Mutating a minibinder against a bacterial CULT domain-containing protein

Target sequence (possibly one domain of the full protein): METATSTSYWFRADDGRGRRRPGQPVGQGQRQEQTGPIEAIYCKVCGRVVTSRDRKIAVQGSHLHAFFNPAGIVFELGCYSLAPGCQRAGVATSDFTWFAGYLWRYALCRQCRSHLGWFFARSGHSFFGLILANLIE

Starting binder, 85 residues: QSPKEEFQEVRRALEKHFGDDLPREVVSFEDFLRQFAAHKRVEEVVQRGDEPDLEEAEIYIRMRDGTELDAHKVWGYLMAPGKLQ

The two are predicted to dock like this:
Amino acid sequence: METATSTSYWFRADDGRGRRRPGQPVGQGQRQEQTGPIEAIYCKVCGRVVTSRDRKIAVQGSHLHAFFNPAGIVFELGCYSLAPGCQRAGVATSDFTWFAGYLWRYALCRQCRSHLGWFFARSGHSFFGLILANLIE
Amino acid sequence: QSPKEEFQEVRRALEKHFGDDLPREVVSFEDFLRQFAAHKRVEEVVQRGDEPDLEEAEIYIRMRDGTELDAHKVWGYLMAPGKLQ
């Protein structure tokens, strides 16, 4: 009998399985419009439409942000107001946030579960920071 | 153990076992497992039990010296946001 369980405290993929979560709207990803490929932005791995060009926003003065994480991985992010093709995962936390005052959760492709970025939220504002290298415009 | 302490424990283990050879271009949990299973410093990646959902499964990365790393802790660390100090 193997007993070495090791679910990470801050990584929990089950938040997307219909369980109600604090501060999380049920049924996120309502109506998206897939009218033309020039507007759509896709998951590079599986081709799912993730968001669209008209959802680009600036956060803290810029749409584009470059960050290092603790492992030394460089992420170039674009900021989006909505990303209907993402599933949010993990427990919301401020630990190690790049955006002061925001809690974050992982943002995964709804179809293939590739890591596309993070969802950032604070009172009155939220956005998706998506990894540009994992998207196709 | 606090999330910061867990994080630093994982960081130390990865620096010890991989140094500059740490895979850095992983896109999903499955891709991460595949790359680590193929890595020259890794003996094998093992699932314990029969859970079919890899994200819920009990998975370890066994290093060649016998050390086992919790795959979920490693993945969470690799994908965490944060600023280097």

The site centered on the target's W98, W104 and W118, bordered by its N69–P70–A71 stretch, F96 and H115. The binder laid its third helix and C-terminal loop across this patch, with its own P81 against the tryptophans. All structures and binding changes here came from a structure prediction model's assessment of the interface, and none was measured. Each step mutated the parent, meaning the best design up to that point.

The first step was A80→G in the binder's C-terminal loop, where the alanine's backbone hydrogen-bonded to target N69. Predicted binding came out better than the parent's, and the mutation was kept. Glycine retained that bond while the pose shifted. Binder K83 gained a backbone hydrogen bond to target F96, and contacts with target V45 and Y106 were lost. Glycine's extra backbone freedom may have let the loop settle more comfortably.

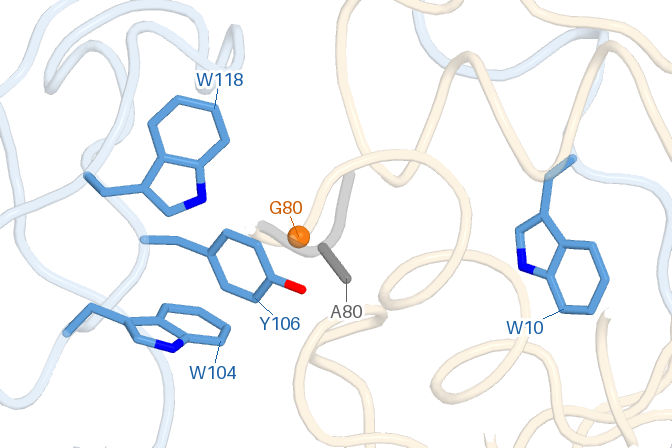
A80→G near target W10, W104, Y106 and W118, with the old side chain gray, the new one orange and target residues blue. The close-ups each come from a single predicted structure, whose polar contacts are dashed; the text follows the consensus of the predictions, so the two can differ.

I59→V changed a residue in the binder's second strand that had no steady target contact. The variant behaved like the parent in the prediction and was set aside. Valine made no steady contact either, so both branched side chains apparently suited the strand. Binder E30 and E55 gained packing on target W10 and L108, respectively, without evident benefit.

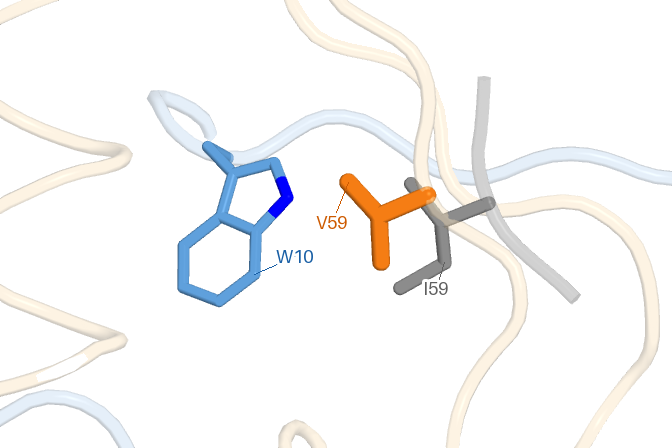
I59→V with target W10.

Next came Y77→A in the binder's third helix. The tyrosine packed on target P70 and A71 and hydrogen-bonded to N69 and the backbone of P70. Modelled binding was greatly diminished, and the parent stayed. The model could no longer place the binder with confidence. Alanine has neither a ring to lay against proline nor a hydroxyl, so it probably removed an anchor.

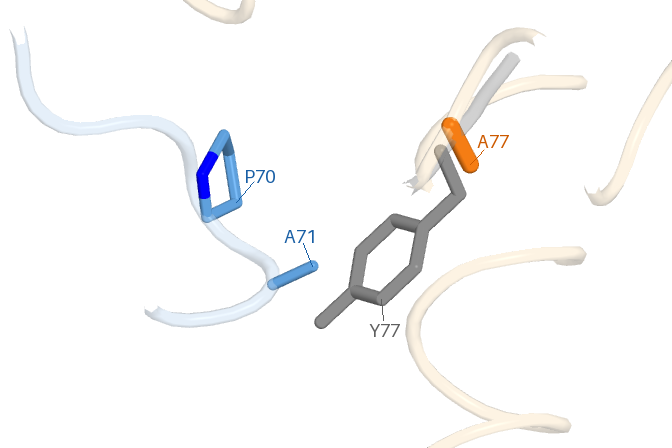
Y77→A beside target P70 and A71.

V27→P altered a binder loop residue whose backbone hydrogen-bonded to that of target H115. It disfavored predicted binding and was dropped. The bond survived, but the pose moved. Proline restricts the backbone, which may have strained the loop.

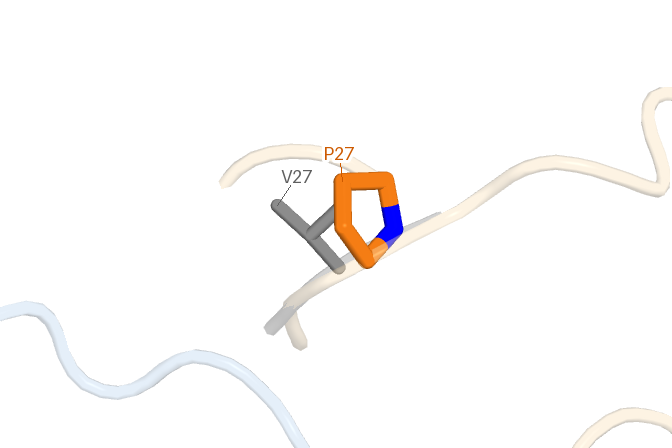
V27→P, with no target residue close enough to draw.

G82→P was in the binder's C-terminal loop, where the glycine only brushed target F68, N69, P70, F96 and W98. Predicted affinity fell sharply, and the variant was discarded. No reliable binding arrangement emerged. The position probably needed glycine's small size or flexibility, despite its light contacts.

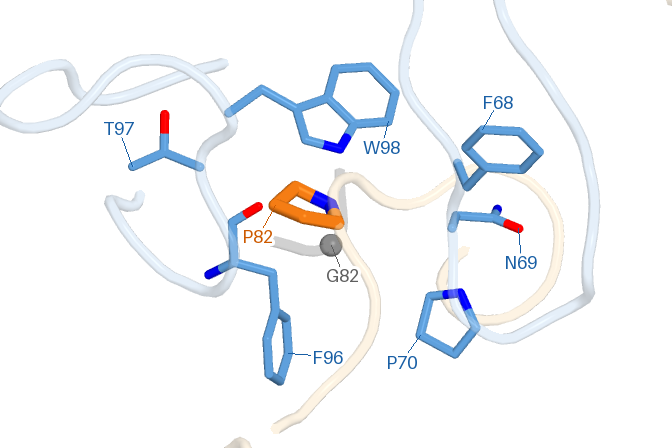
G82→P among target F68, N69, P70, F96, T97 and W98.

P3→H replaced a proline in the binder's first helix that rested on target D95 and F96. The computed result was worse than the parent's, so proline stayed. In a shifted pose, histidine packed on and hydrogen-bonded to D95 but no longer packed on F96. The polar contact seemingly did not make up for losing the aromatic one.

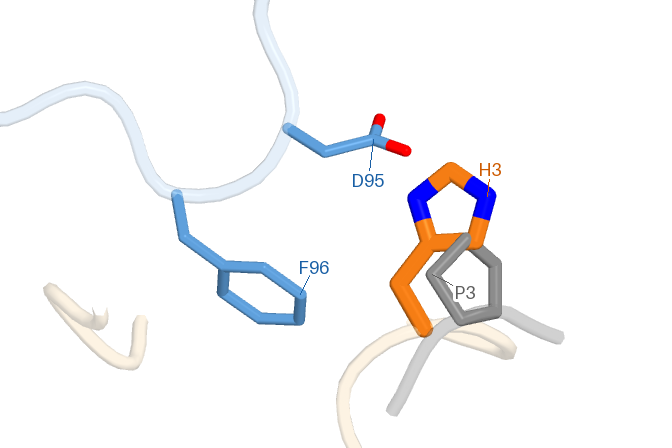
P3→H beside target D95 and F96.

E44→Q removed a charge from the binder's first strand, at a residue with no lasting target contact. The model treated the variant as equivalent to the parent, and it was not kept. The pose shifted, glutamine grazed target Y9, and binder K83 gained packing on target W98. The charge seemed to matter little.

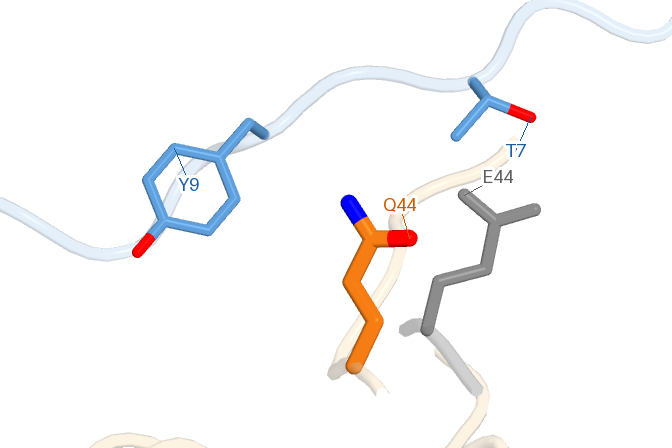
E44→Q near target T7 and Y9.

E44→F put an aromatic ring in place of the same noncontacting glutamate. Predicted binding was essentially unaffected, and the parent stood. Phenylalanine only skimmed target R12 in an altered pose. With acid, amide and aromatic side chains all faring alike, this position probably lay too far out to contribute.

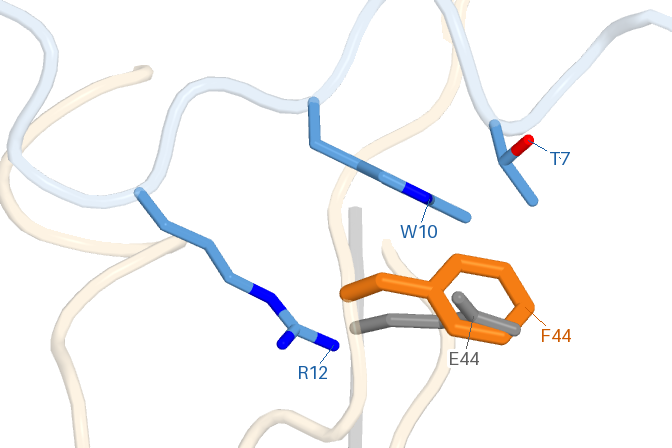
E44→F near target T7, W10 and R12.

L54→F enlarged a binder loop residue that had no steady hold on the target. It favored binding in the model and joined A80→G in the parent. Phenylalanine made no steady contact either, but the pose shifted and binder H72 began packing on target W10. The effect was probably indirect, perhaps through the way the ring supported its own loop.

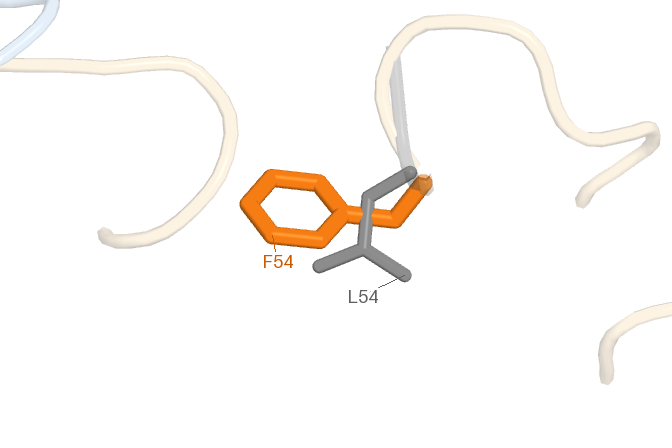
L54→F, with the old binder laid onto the new pose and no target residue near enough to draw.

D53→L changed the neighboring binder residue, which by then lightly touched target R19 and R20. Expected affinity decreased, and aspartate was retained. Leucine found no regular partner, and binder H72 lost its packing on target W10. A negative charge plausibly suited this arginine-rich stretch of the target even without a firm salt bridge.

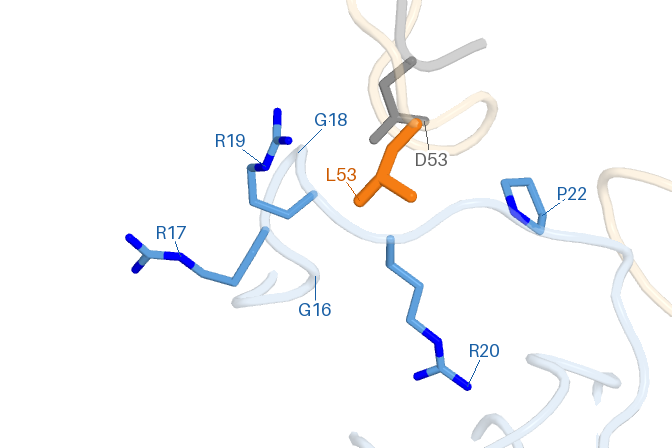
D53→L near target R17, R19, R20 and their neighbors.

F29→M was in the binder's second helix, where the ring made only glancing contact with target F11. The prediction was worse than for the parent, which was retained. Methionine did pack on F11, so the contacts did not explain the loss. The ring may have been supporting the binder's own fold.

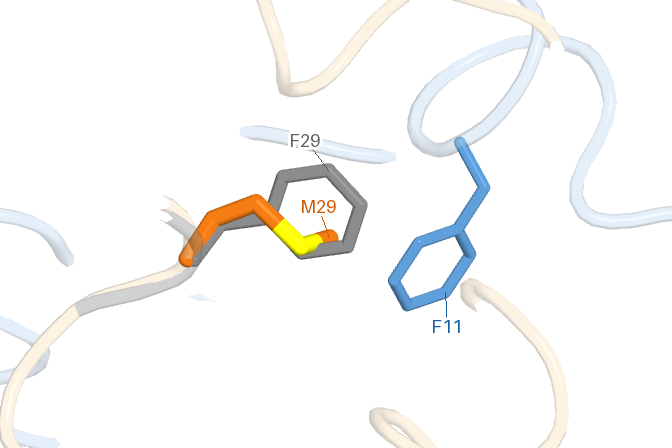
F29→M beside target F11.

F7→R replaced a ring in the binder's first helix that packed on target P70 and F96. The variant behaved as an improved binder in the model and became the parent. Arginine packed on the same residues, as its long chain and flat guanidinium group allow. The pose shifted, the backbone bond to target F96 passed from binder K83 to G82, and G82 also hydrogen-bonded to target W98. This reseating of the loop may explain the gain.

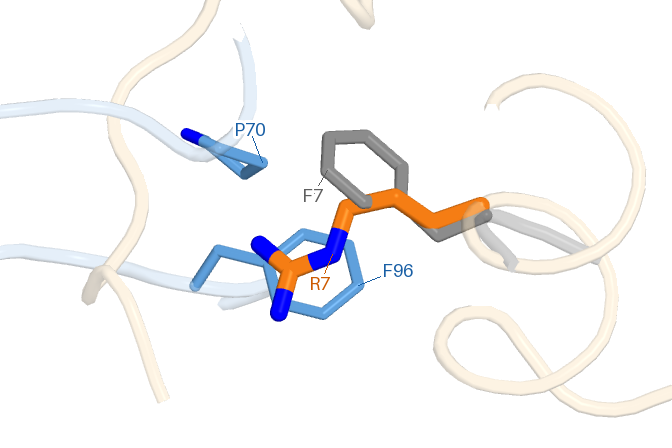
F7→R beside target P70 and F96, with the old binder laid onto the new pose.

R48→N shortened a binder loop residue with no consistent target contact. Predicted binding was diminished, so arginine stayed. Asparagine had no steady contact either, and the interface offered no explanation.

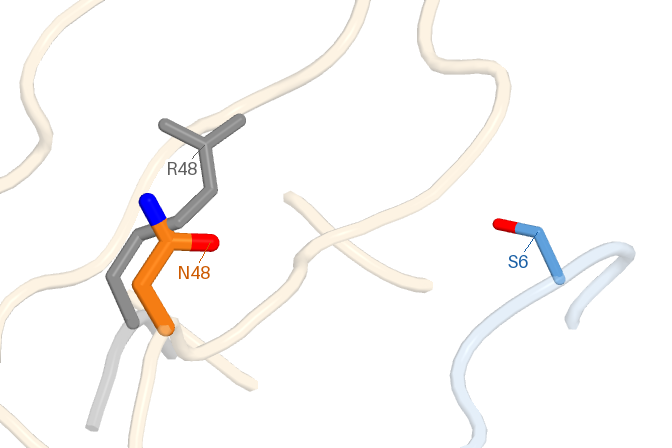
R48→N near target S6.

R34→F changed a residue in the binder's second helix that just reached target A13. It disfavored modelled binding and was left behind. Phenylalanine packed on target W10 and R21, but the pose moved. Making those contacts may have pulled the binder away from a better fit.

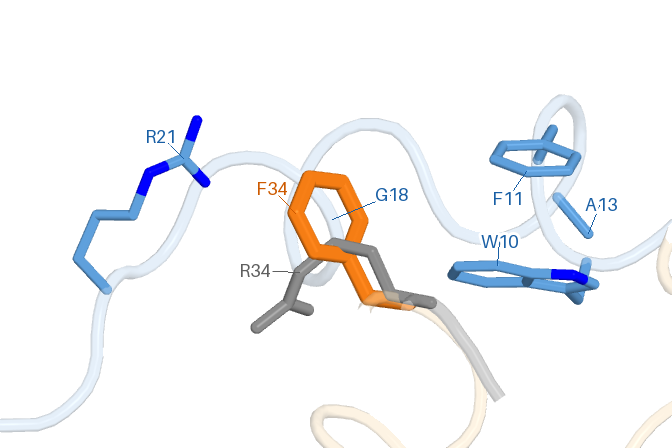
R34→F near target W10, F11, A13, G18 and R21.

F54→W revisited the binder loop residue that, in the current parent, packed on target W10. Predicted affinity decreased, and phenylalanine was kept. Tryptophan held no steady contact. Since phenylalanine had also outperformed leucine, the position seemed to prefer a ring of moderate size.

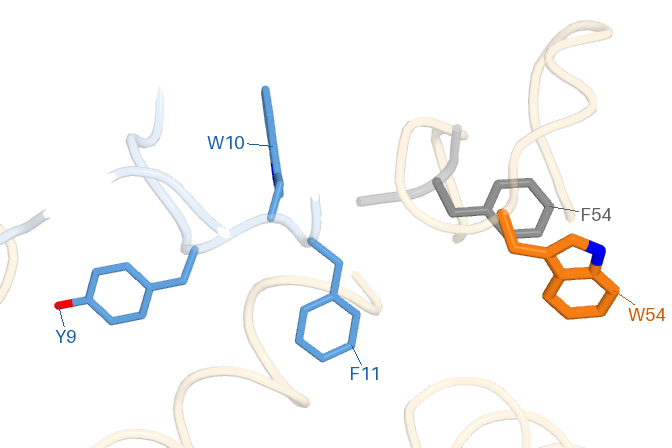
F54→W near target Y9, W10 and F11.

G82→M replaced the binder glycine whose backbone now hydrogen-bonded to target F96 and W98. The computed outcome was far worse than the parent's, and glycine stayed. Methionine packed on target N69 and P70 in a shifted pose, and the F96 bond passed back to binder K83. Binder G80 lost its bond to target N69, and binder L84 came off target P70. Together with the proline result, this suggested that the loop needed glycine to fit closely against the target.

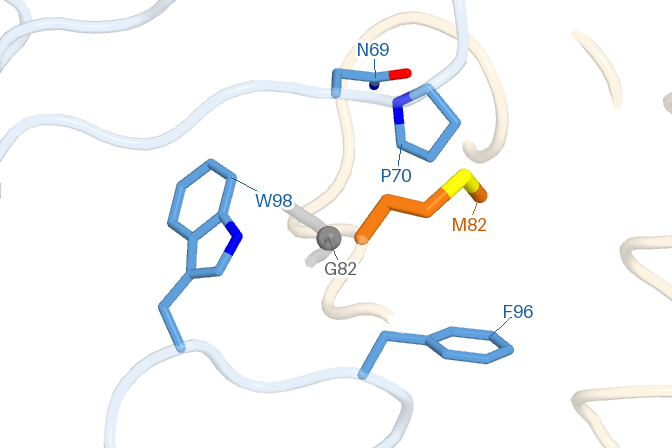
G82→M among target N69, P70, F96 and W98.

The best design overall carried F7→R/L54→F/A80→G. It was predicted to bind far better than the starting design, with a confidently modelled interface.

Final binder: QSPKEERQEVRRALEKHFGDDLPREVVSFEDFLRQFAAHKRVEEVVQRGDEPDFEEAEIYIRMRDGTELDAHKVWGYLMGPGKLQ

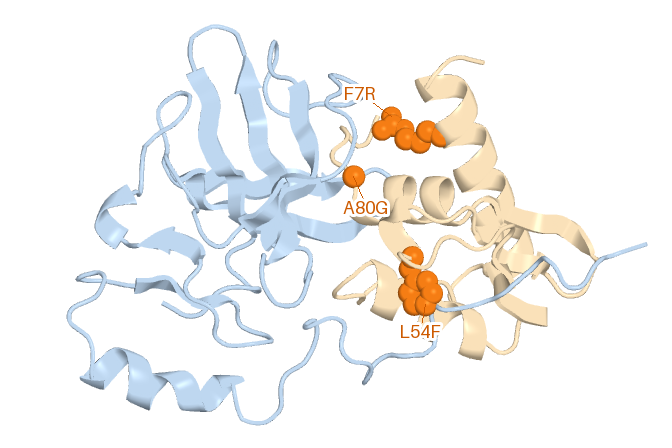
The whole final complex, with the target pale blue, the binder pale orange and side chains that differ from the start as orange spheres.

Against this target, the predictions favored a closely fitted Y77–G82 segment in the binder. That meant tyrosine at 77 against target P70 and A71, and glycines at 80 and 82, with backbone hydrogen bonds to target N69, F96 and W98. Binder P81 sat against the target's tryptophans, W75 and M79 packed on target H115, and R24 and E55 made polar contacts with target A71 and R113, respectively, though none of these binder residues was varied.

Around that core, the model preferred binder P3 and R7 against target F96, F54 against target W10, and D53 near the target's arginines. It also favored keeping binder V27, F29, R34 and R48, while tolerating the substitutions tried at 44 and 59. The changes it most disfavored were stripping the side chain from binder Y77 and replacing G82. Extra packing at the edge of the site, as with binder M29 or F34, did not in itself bring better predicted binding.